# Mutations at the interface of an antibody Fv and a VOC domain

The target was a VOC domain-containing protein from a Dehalococcoidia bacterium. Its site spanned strands, flanking helices and loops, mixing charged side chains with small hydrophobic patches.

Target sequence: MEHVTVIRGINHAGFVVRDFEAAVRFYEEIVGLRVLDLLERTGASISQVVGYENAHLRIAKMAAEGEEHFLELIEYVRPTAGERASEERAIIGGSHVGFIVDDIQTVFERVVANGAIEMNPPANIGPGRWACYMQDPEGNWIEFIQQD

Starting Fv: VH: DVQLQESGPSLVKPSQTLSLTCSVTGDPSEDGHYSWIRKFPGNRLEYMGYVTDDGYIEYNPSLKSRISITRDTSKNQYYLDLNSVTTEDTATYYCANDFLLYWGQGTLVTVSA VL: DIVLTQSPATLSVTPGNSVSLSCRASQSVALDLHWYQQKSHESPRLLIKYISLRISGIPSRFRGRGRGTRFRLSINSVETEDFGMYFCQQSNQFPWTFGGGTKLEIK

This is the structural model for those sequences.
Amino acid sequence: MEHVTVIRGINHAGFVVRDFEAAVRFYEEIVGLRVLDLLERTGASISQVVGYENAHLRIAKMAAEGEEHFLELIEYVRPTAGERASEERAIIGGSHVGFIVDDIQTVFERVVANGAIEMNPPANIGPGRWACYMQDPEGNWIEFIQQD
Amino acid sequence: DVQLQESGPSLVKPSQTLSLTCSVTGDPSEDGHYSWIRKFPGNRLEYMGYVTDDGYIEYNPSLKSRISITRDTSKNQYYLDLNSVTTEDTATYYCANDFLLYWGQGTLVTVSA
Amino acid sequence: DIVLTQSPATLSVTPGNSVSLSCRASQSVALDLHWYQQKSHESPRLLIKYISLRISGIPSRFRGRGRGTRFRLSINSVETEDFGMYFCQQSNQFPWTFGGGTKLEIK
């Protein structure tokens, strides 16, 4: 492939969080992702990338075992992140991240018991296919998908 | 791997300026945060201050009138100057970056007549 | 300045046993409490950042926890390589400060 400006894939999805330590623990201990990298960033490069003067960020890159694509958790230490505009699922600019699971009922029960906000319990959406939606403790939307 | 190495004199006379260099090699940190820390006899650690790669600086108020931390972006080096030293400045001096994730090996500086 | 008080100053332990090291802050440091190990003739090594988050490569026998102004570093089943000095450090308010350290030594 020549150096043509072509998108080669999705690299990651990002969530902005308020409580960095608790968020990393939730995705590691409760959801079951691994911490690939734990970073703290300030200075010219990160400030240019995010478009804030004197930026200071805490970043965790998290992924399932063997997976190259990751979830990025970001705390804005400076500037402090603003509040989300709405808790509604059906809002312009809203997003979610879906995770593939082997046992959706067990995962759903575990995450809800450990800080996730229950919204939509597992439902059958086709032969052998189940899905559910919820919010993580920060209010970010996540989805679990099981395919038998 | 990132490596930091302190260099400079091991002996400085009272009232002189202590000047140290930190050289960063390997796969340098992208965080842009560069620190000096010292460890006194008796295992007491003191955070001296930092500079960022875009020029932001904070110094420990206990050292404010005597300390300067600067950097040379072209050489991947940063520097500590501590003026008017006394025997109480005798310590092992460390440089560190990436918010104290990577540390140099330390250099003992003795202040004596 | 925020004072971090570590106790005990020295802790003697037989390898295989578990220990807990204490760090108390003179005021709240939020999540900005970190733990370092320093072995003889070595530089400090960051073990745990933000109360409980282990740095890559740090064994799971090291666990941090805390609330308010009180923090602990636990080492389950201490190994011979764990002996040395342990420091807590806060980055909530400048100047950043370190605790006085706990020496972990073989009993």

HC and LC mark the binder's heavy and light chains; unprefixed residues belong to the target. Numbering is sequential along each chain. All structures and binding changes were computed predictions, and none was checked by experiment. Each step was compared with the baseline, the best design up to then.

## Step 1: HC G32V + HC F99L + LC Y50T

HC G32 grazed T42, while HC F99 lay against E40, R41, T42 and H56. LC Y50 contacted F20, E21 and R58, hydrogen-bonding to E40 and R58. With these mutations, the modelled complex seemed far more loosely bound. No reliable pose emerged, though losing two aromatic rings plausibly removed important packing.

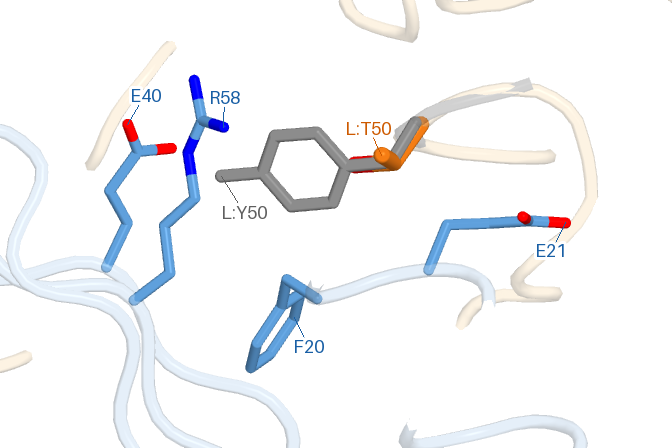
LC Y50T overlaid on the earlier pose, with the old side chain gray, the new one orange and target F20, E21, E40 and R58 blue. Dashes in these pictures mark polar contacts in a single prediction; the description keeps to bonds found in a majority of the models.

## Step 2: HC D31S + LC D32Y

HC D31 lightly touched R41 and T42, and LC D32 formed a salt bridge with R58. Predicted affinity was greatly improved, and this variant became the baseline.

In a shifted pose, HC S31 and HC G32 hydrogen-bonded to the T42 backbone, and LC Y32 packed against and hydrogen-bonded to R58. HC D54 reached S47 and HC Y56 reached R78. These gains apparently outweighed lost salt bridges, including HC D98 to R41 and LC K49 to E40, although neither mutation was tested alone.

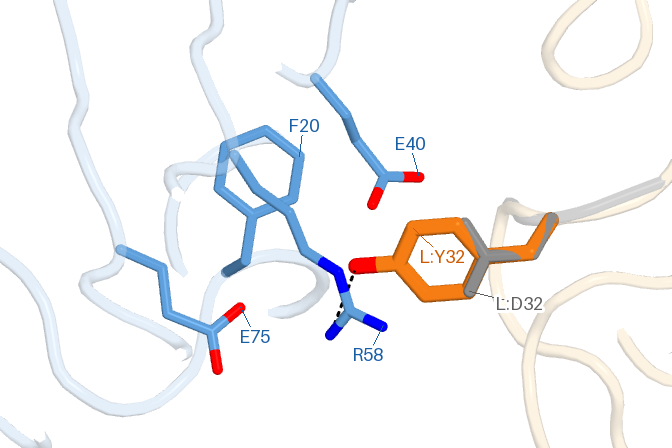
LC D32Y near F20, E40, R58 and E75, with the old binder overlaid on the new pose.

## Step 3: HC D53F + HC D54L + HC F99Y

HC D53 hydrogen-bonded to the A44 backbone and HC D54 to S47, while HC F99 covered E40 to T42 and H56. Relative to the baseline, computed affinity was sharply lowered. The variant could not be placed reliably; hydrophobic replacements may have cost both aspartates' hydrogen bonds.

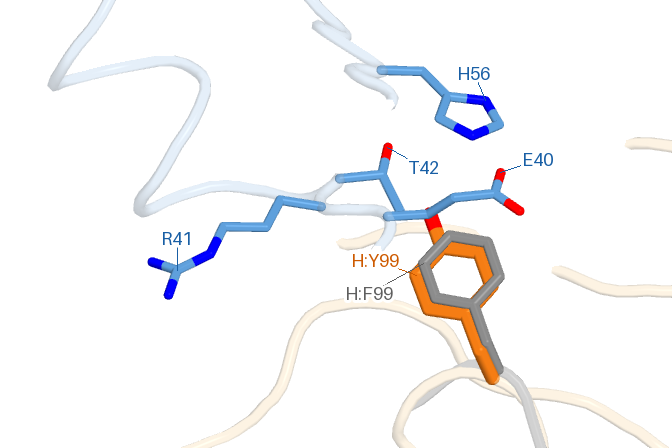
HC F99Y overlaid on the earlier pose, beside E40, R41, T42 and H56.

## Step 4: LC K49R + LC I51W

Framework residue LC K49 paired with D37 and hydrogen-bonded to the L38 backbone; LC I51 grazed R25. With both replaced, the predicted complex seemed much looser. LC W51 packed against L38, but LC R49 merely brushed it. Arginine kept the charge yet perhaps lacked the geometry for lysine's polar contacts.

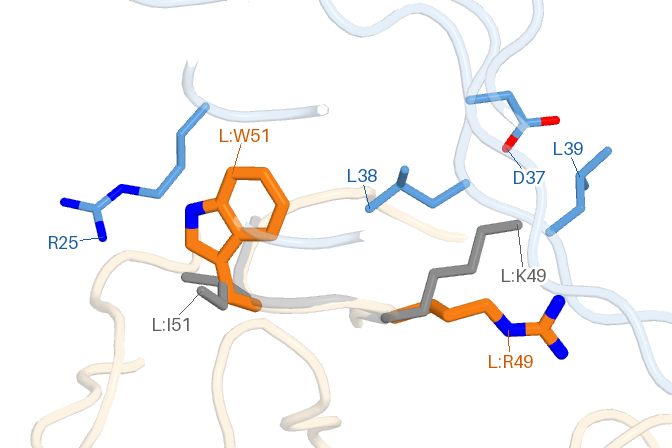
LC K49R + LC I51W with R25, D37, L38 and L39.

## Step 5: HC Y56L + LC Y32K

HC Y56 rested on N54 and R78, and LC Y32 engaged R58. Expected affinity was severely compromised. HC L56 kept only N54, and LC K32 put a positive charge beside R58, probably repelling it. The pose shifted, restoring the HC D98 salt bridge but losing hydrogen bonds to T42 and S47.

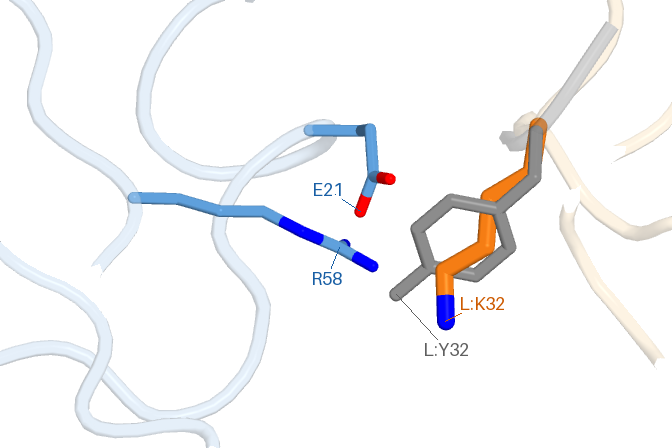
LC Y32K near E21 and R58, with the old binder overlaid on the new pose.

## Step 6: HC G55Y + HC F99M + LC I51L

HC G55 had no stable contact, HC F99 covered E40 to T42 and H56, and LC I51 skimmed R25. These mutations lowered predicted affinity. HC M99 only brushed E40 and T42, the other new residues made no lasting contact, and both T42 backbone bonds disappeared. Flexible methionine seemed a poor substitute for a flat ring.

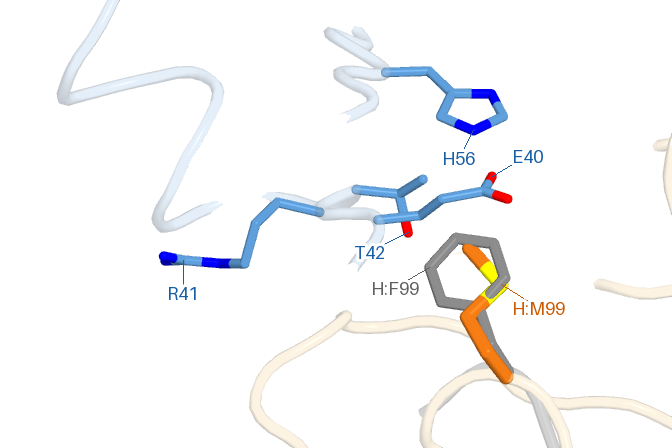
HC F99M with E40, R41, T42 and H56.

## Step 7: HC Y50W + HC T52Y

In CDR-H2, HC Y50 grazed R78 and HC T52 sat against T42. With both enlarged, the modelled complex seemed far less tightly bound. HC Y52 contacted T42 and R78, while HC W50 found no steady partner. HC S31, HC G32 and HC H33 lost their T42 interactions, suggesting that the bulk displaced CDR-H1.

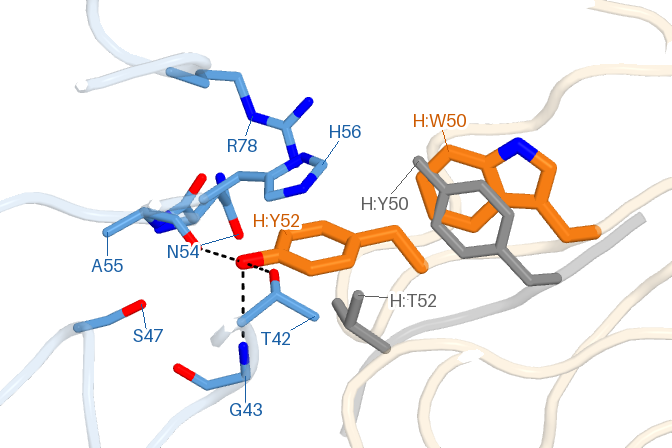
HC Y50W + HC T52Y among target residues including T42, N54 and R78.

## Step 8: HC H33M + LC A30G + LC S52D

HC H33 packed against T42 and LC A30 against E21; LC S52 had no stable contact in this baseline. Predicted affinity was improved, and all three mutations were carried forward.

HC M33 retained the T42 contact, LC G30 skimmed E21 and R25, and LC D52 remained unengaged. HC D53 gained packing against A44. These modest changes did not clearly explain the gain.

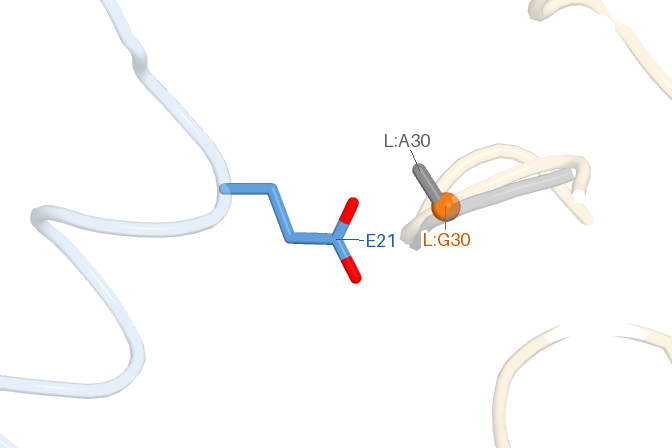
LC A30G beside E21.

## Step 9: HC D53G + HC Y56E

HC D53 held A44 through packing and a backbone hydrogen bond, and HC Y56 spanned N54 and R78. Against the new baseline, computed affinity fell steeply. HC G53 only grazed G43, and HC E56 touched R78 without forming a salt bridge. HC D54 gained N54 contacts, but HC S31 lost its T42 bond. Removing the hold on A44 likely contributed.

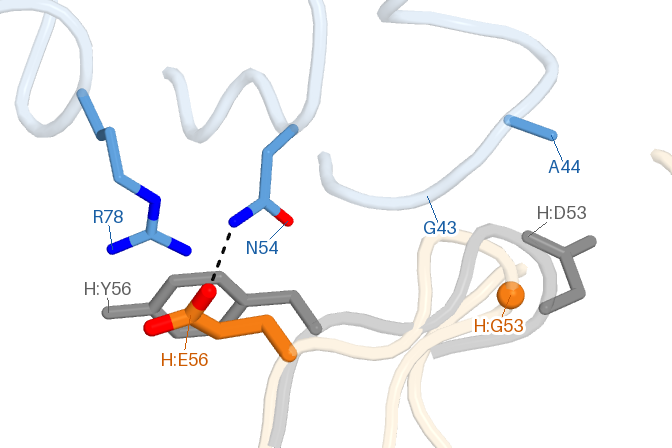
HC D53G + HC Y56E with G43, A44, N54 and R78.

## Step 10: HC Y50N + HC D53N + LC L53F

HC Y50 brushed R78, HC D53 held A44, and LC L53 lay across V35, D37 and L38. With these mutations, the predicted complex seemed more loosely bound. HC N50 made no stable contact, HC N53 kept the A44 bond without the packing, and LC F53 added L36. Losing both T42 backbone bonds may have outweighed that addition.

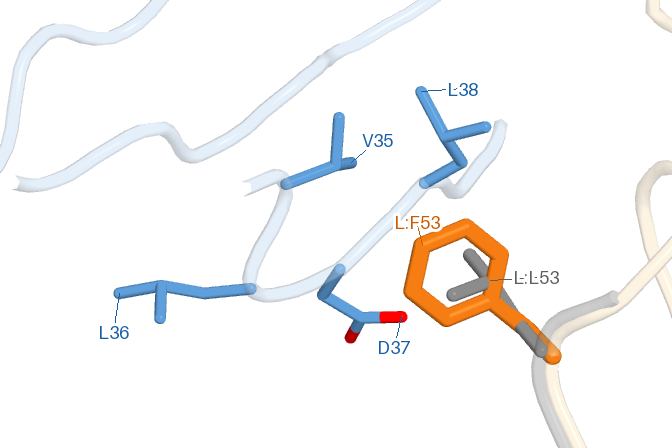
LC L53F along V35, L36, D37 and L38.

## Step 11: HC D53L + LC L31Y + LC S91K

HC D53 bonded to A44, LC L31 nestled against F20, E21 and V24, and LC S91 grazed E40 and R58. Modelled affinity was heavily compromised. Without a dependable pose the cause remained uncertain, although a leucine side chain cannot reproduce aspartate's hydrogen bond.

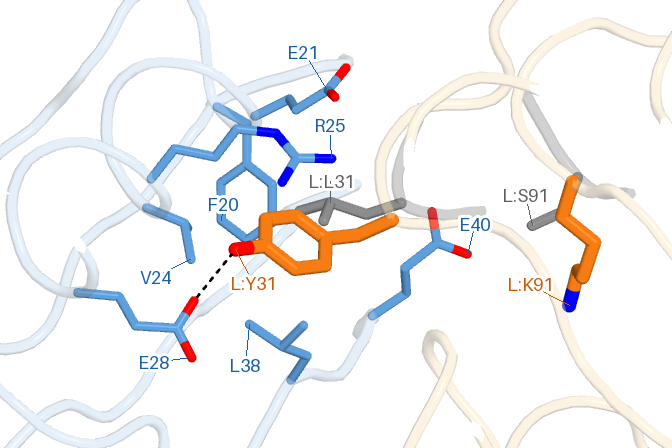
LC L31Y + LC S91K overlaid on the earlier pose, near F20, E21, V24 and E40.

## Step 12: HC Y56R + LC G30P + LC L31I

HC Y56 contacted N54 and R78, LC G30 skimmed E21 and R25, and LC L31 covered F20, E21 and V24. Relative to the baseline, expected affinity was lowered. LC P30 packed against E21, but LC I31 lost V24 and LC R67 no longer lay against R25. HC R56 sat beside the like-charged R78, so repulsion and poorer helix packing were both plausible causes.

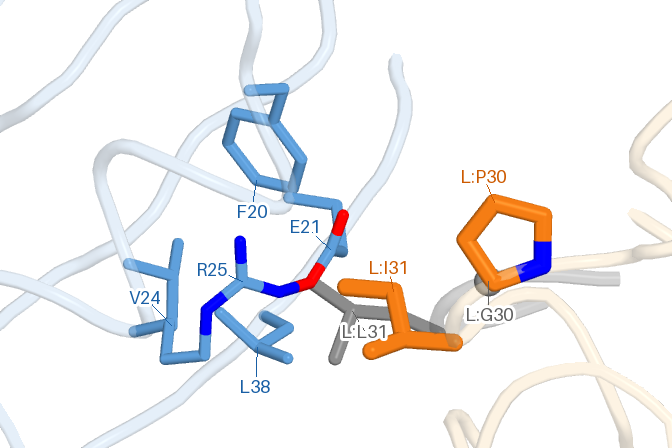
LC G30P + LC L31I with F20, E21, V24, R25 and L38.

## Step 13: HC D54L + LC S91T

HC D54 lay against G43 and A44 and hydrogen-bonded to S47; LC S91 brushed E40 and R58. With this pair, the computed complex seemed less tightly bound. HC L54 preserved the packing but lost the bond, and LC T91 grazed only R58. The S47 hydroxyl probably favored a polar partner.

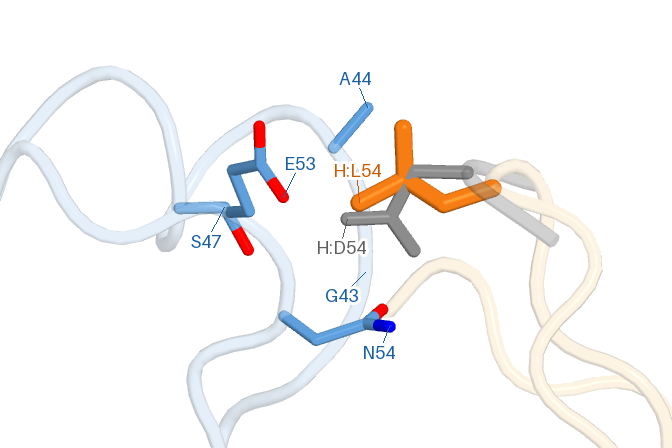
HC D54L near G43, A44, S47 and N54.

## Step 14: HC F99N + LC L53W

HC F99 covered E40 to T42 and H56, and LC L53 touched V35, D37 and L38. Predicted affinity was badly compromised. HC N99 exchanged packing for a hydrogen bond to the E40 backbone, and LC W53 traded L38 for L36. The LC K49 salt bridge and the HC S31 bond to T42 vanished, suggesting disruption across both chains.

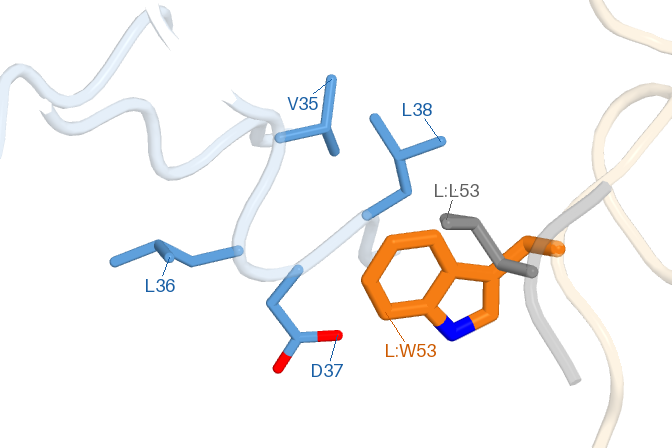
LC L53W along V35, L36, D37 and L38.

## Step 15: HC L101R + LC Y32D + LC N92R

HC L101 had no stable contact, LC Y32 engaged F20 and R58, and LC N92 grazed R58. Computed affinity was neither appreciably raised nor lowered, and the baseline was kept.

HC R101 stayed unengaged. LC D32 regained its R58 salt bridge, perhaps offsetting its own proximity to E40 and that of LC R92 to R58. Tolerance of this reversion hinted that the tyrosine was not essential.

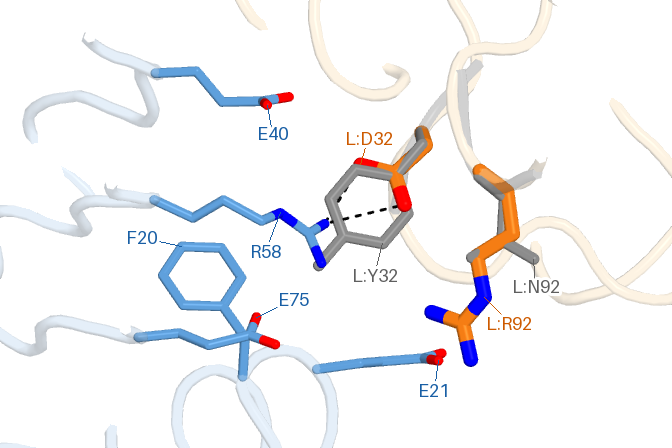
LC Y32D + LC N92R near F20, E40, R58 and E75.

## The design carrying HC D31S + HC H33M + LC A30G + LC D32Y + LC S52D

The best design combined steps 2 and 8. Its interface was confidently modelled, and it was predicted to bind far better than the starting Fv.

Final Fv: VH: DVQLQESGPSLVKPSQTLSLTCSVTGDPSESGMYSWIRKFPGNRLEYMGYVTDDGYIEYNPSLKSRISITRDTSKNQYYLDLNSVTTEDTATYYCANDFLLYWGQGTLVTVSA VL: DIVLTQSPATLSVTPGNSVSLSCRASQSVGLYLHWYQQKSHESPRLLIKYIDLRISGIPSRFRGRGRGTRFRLSINSVETEDFGMYFCQQSNQFPWTFGGGTKLEIK

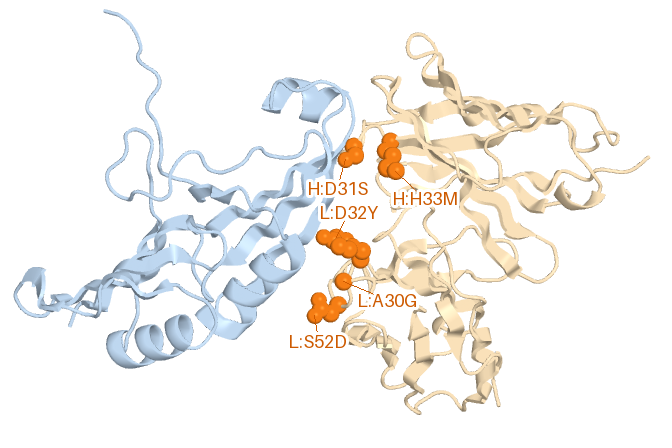
The final complex, with the target pale blue, the binder pale orange and the mutated side chains as orange spheres.

Because mutations came in groups, preferences at single positions remained inferences. On the heavy chain, the predictions favored small HC S31 and HC G32 bonding to the T42 backbone, with HC M33 and the HC F99 ring packed nearby. They also favored the carboxylates of HC D53 and HC D54 at A44 and S47, and aromatic HC Y56 across N54 and R78.

On the light chain, they favored the leucines LC L31 and LC L53 on the hydrophobic patches, LC K49 paired with D37, and tyrosine or aspartate at LC position 32 facing R58. The LC Y50 hydrogen bond to E40 and the LC R67 salt bridge to E29 completed the interface. They disfavored replacing HC F99, making the CDR-H2 aspartates hydrophobic, crowding T42, and placing positive charge at LC position 32 or HC position 56, opposite target arginines.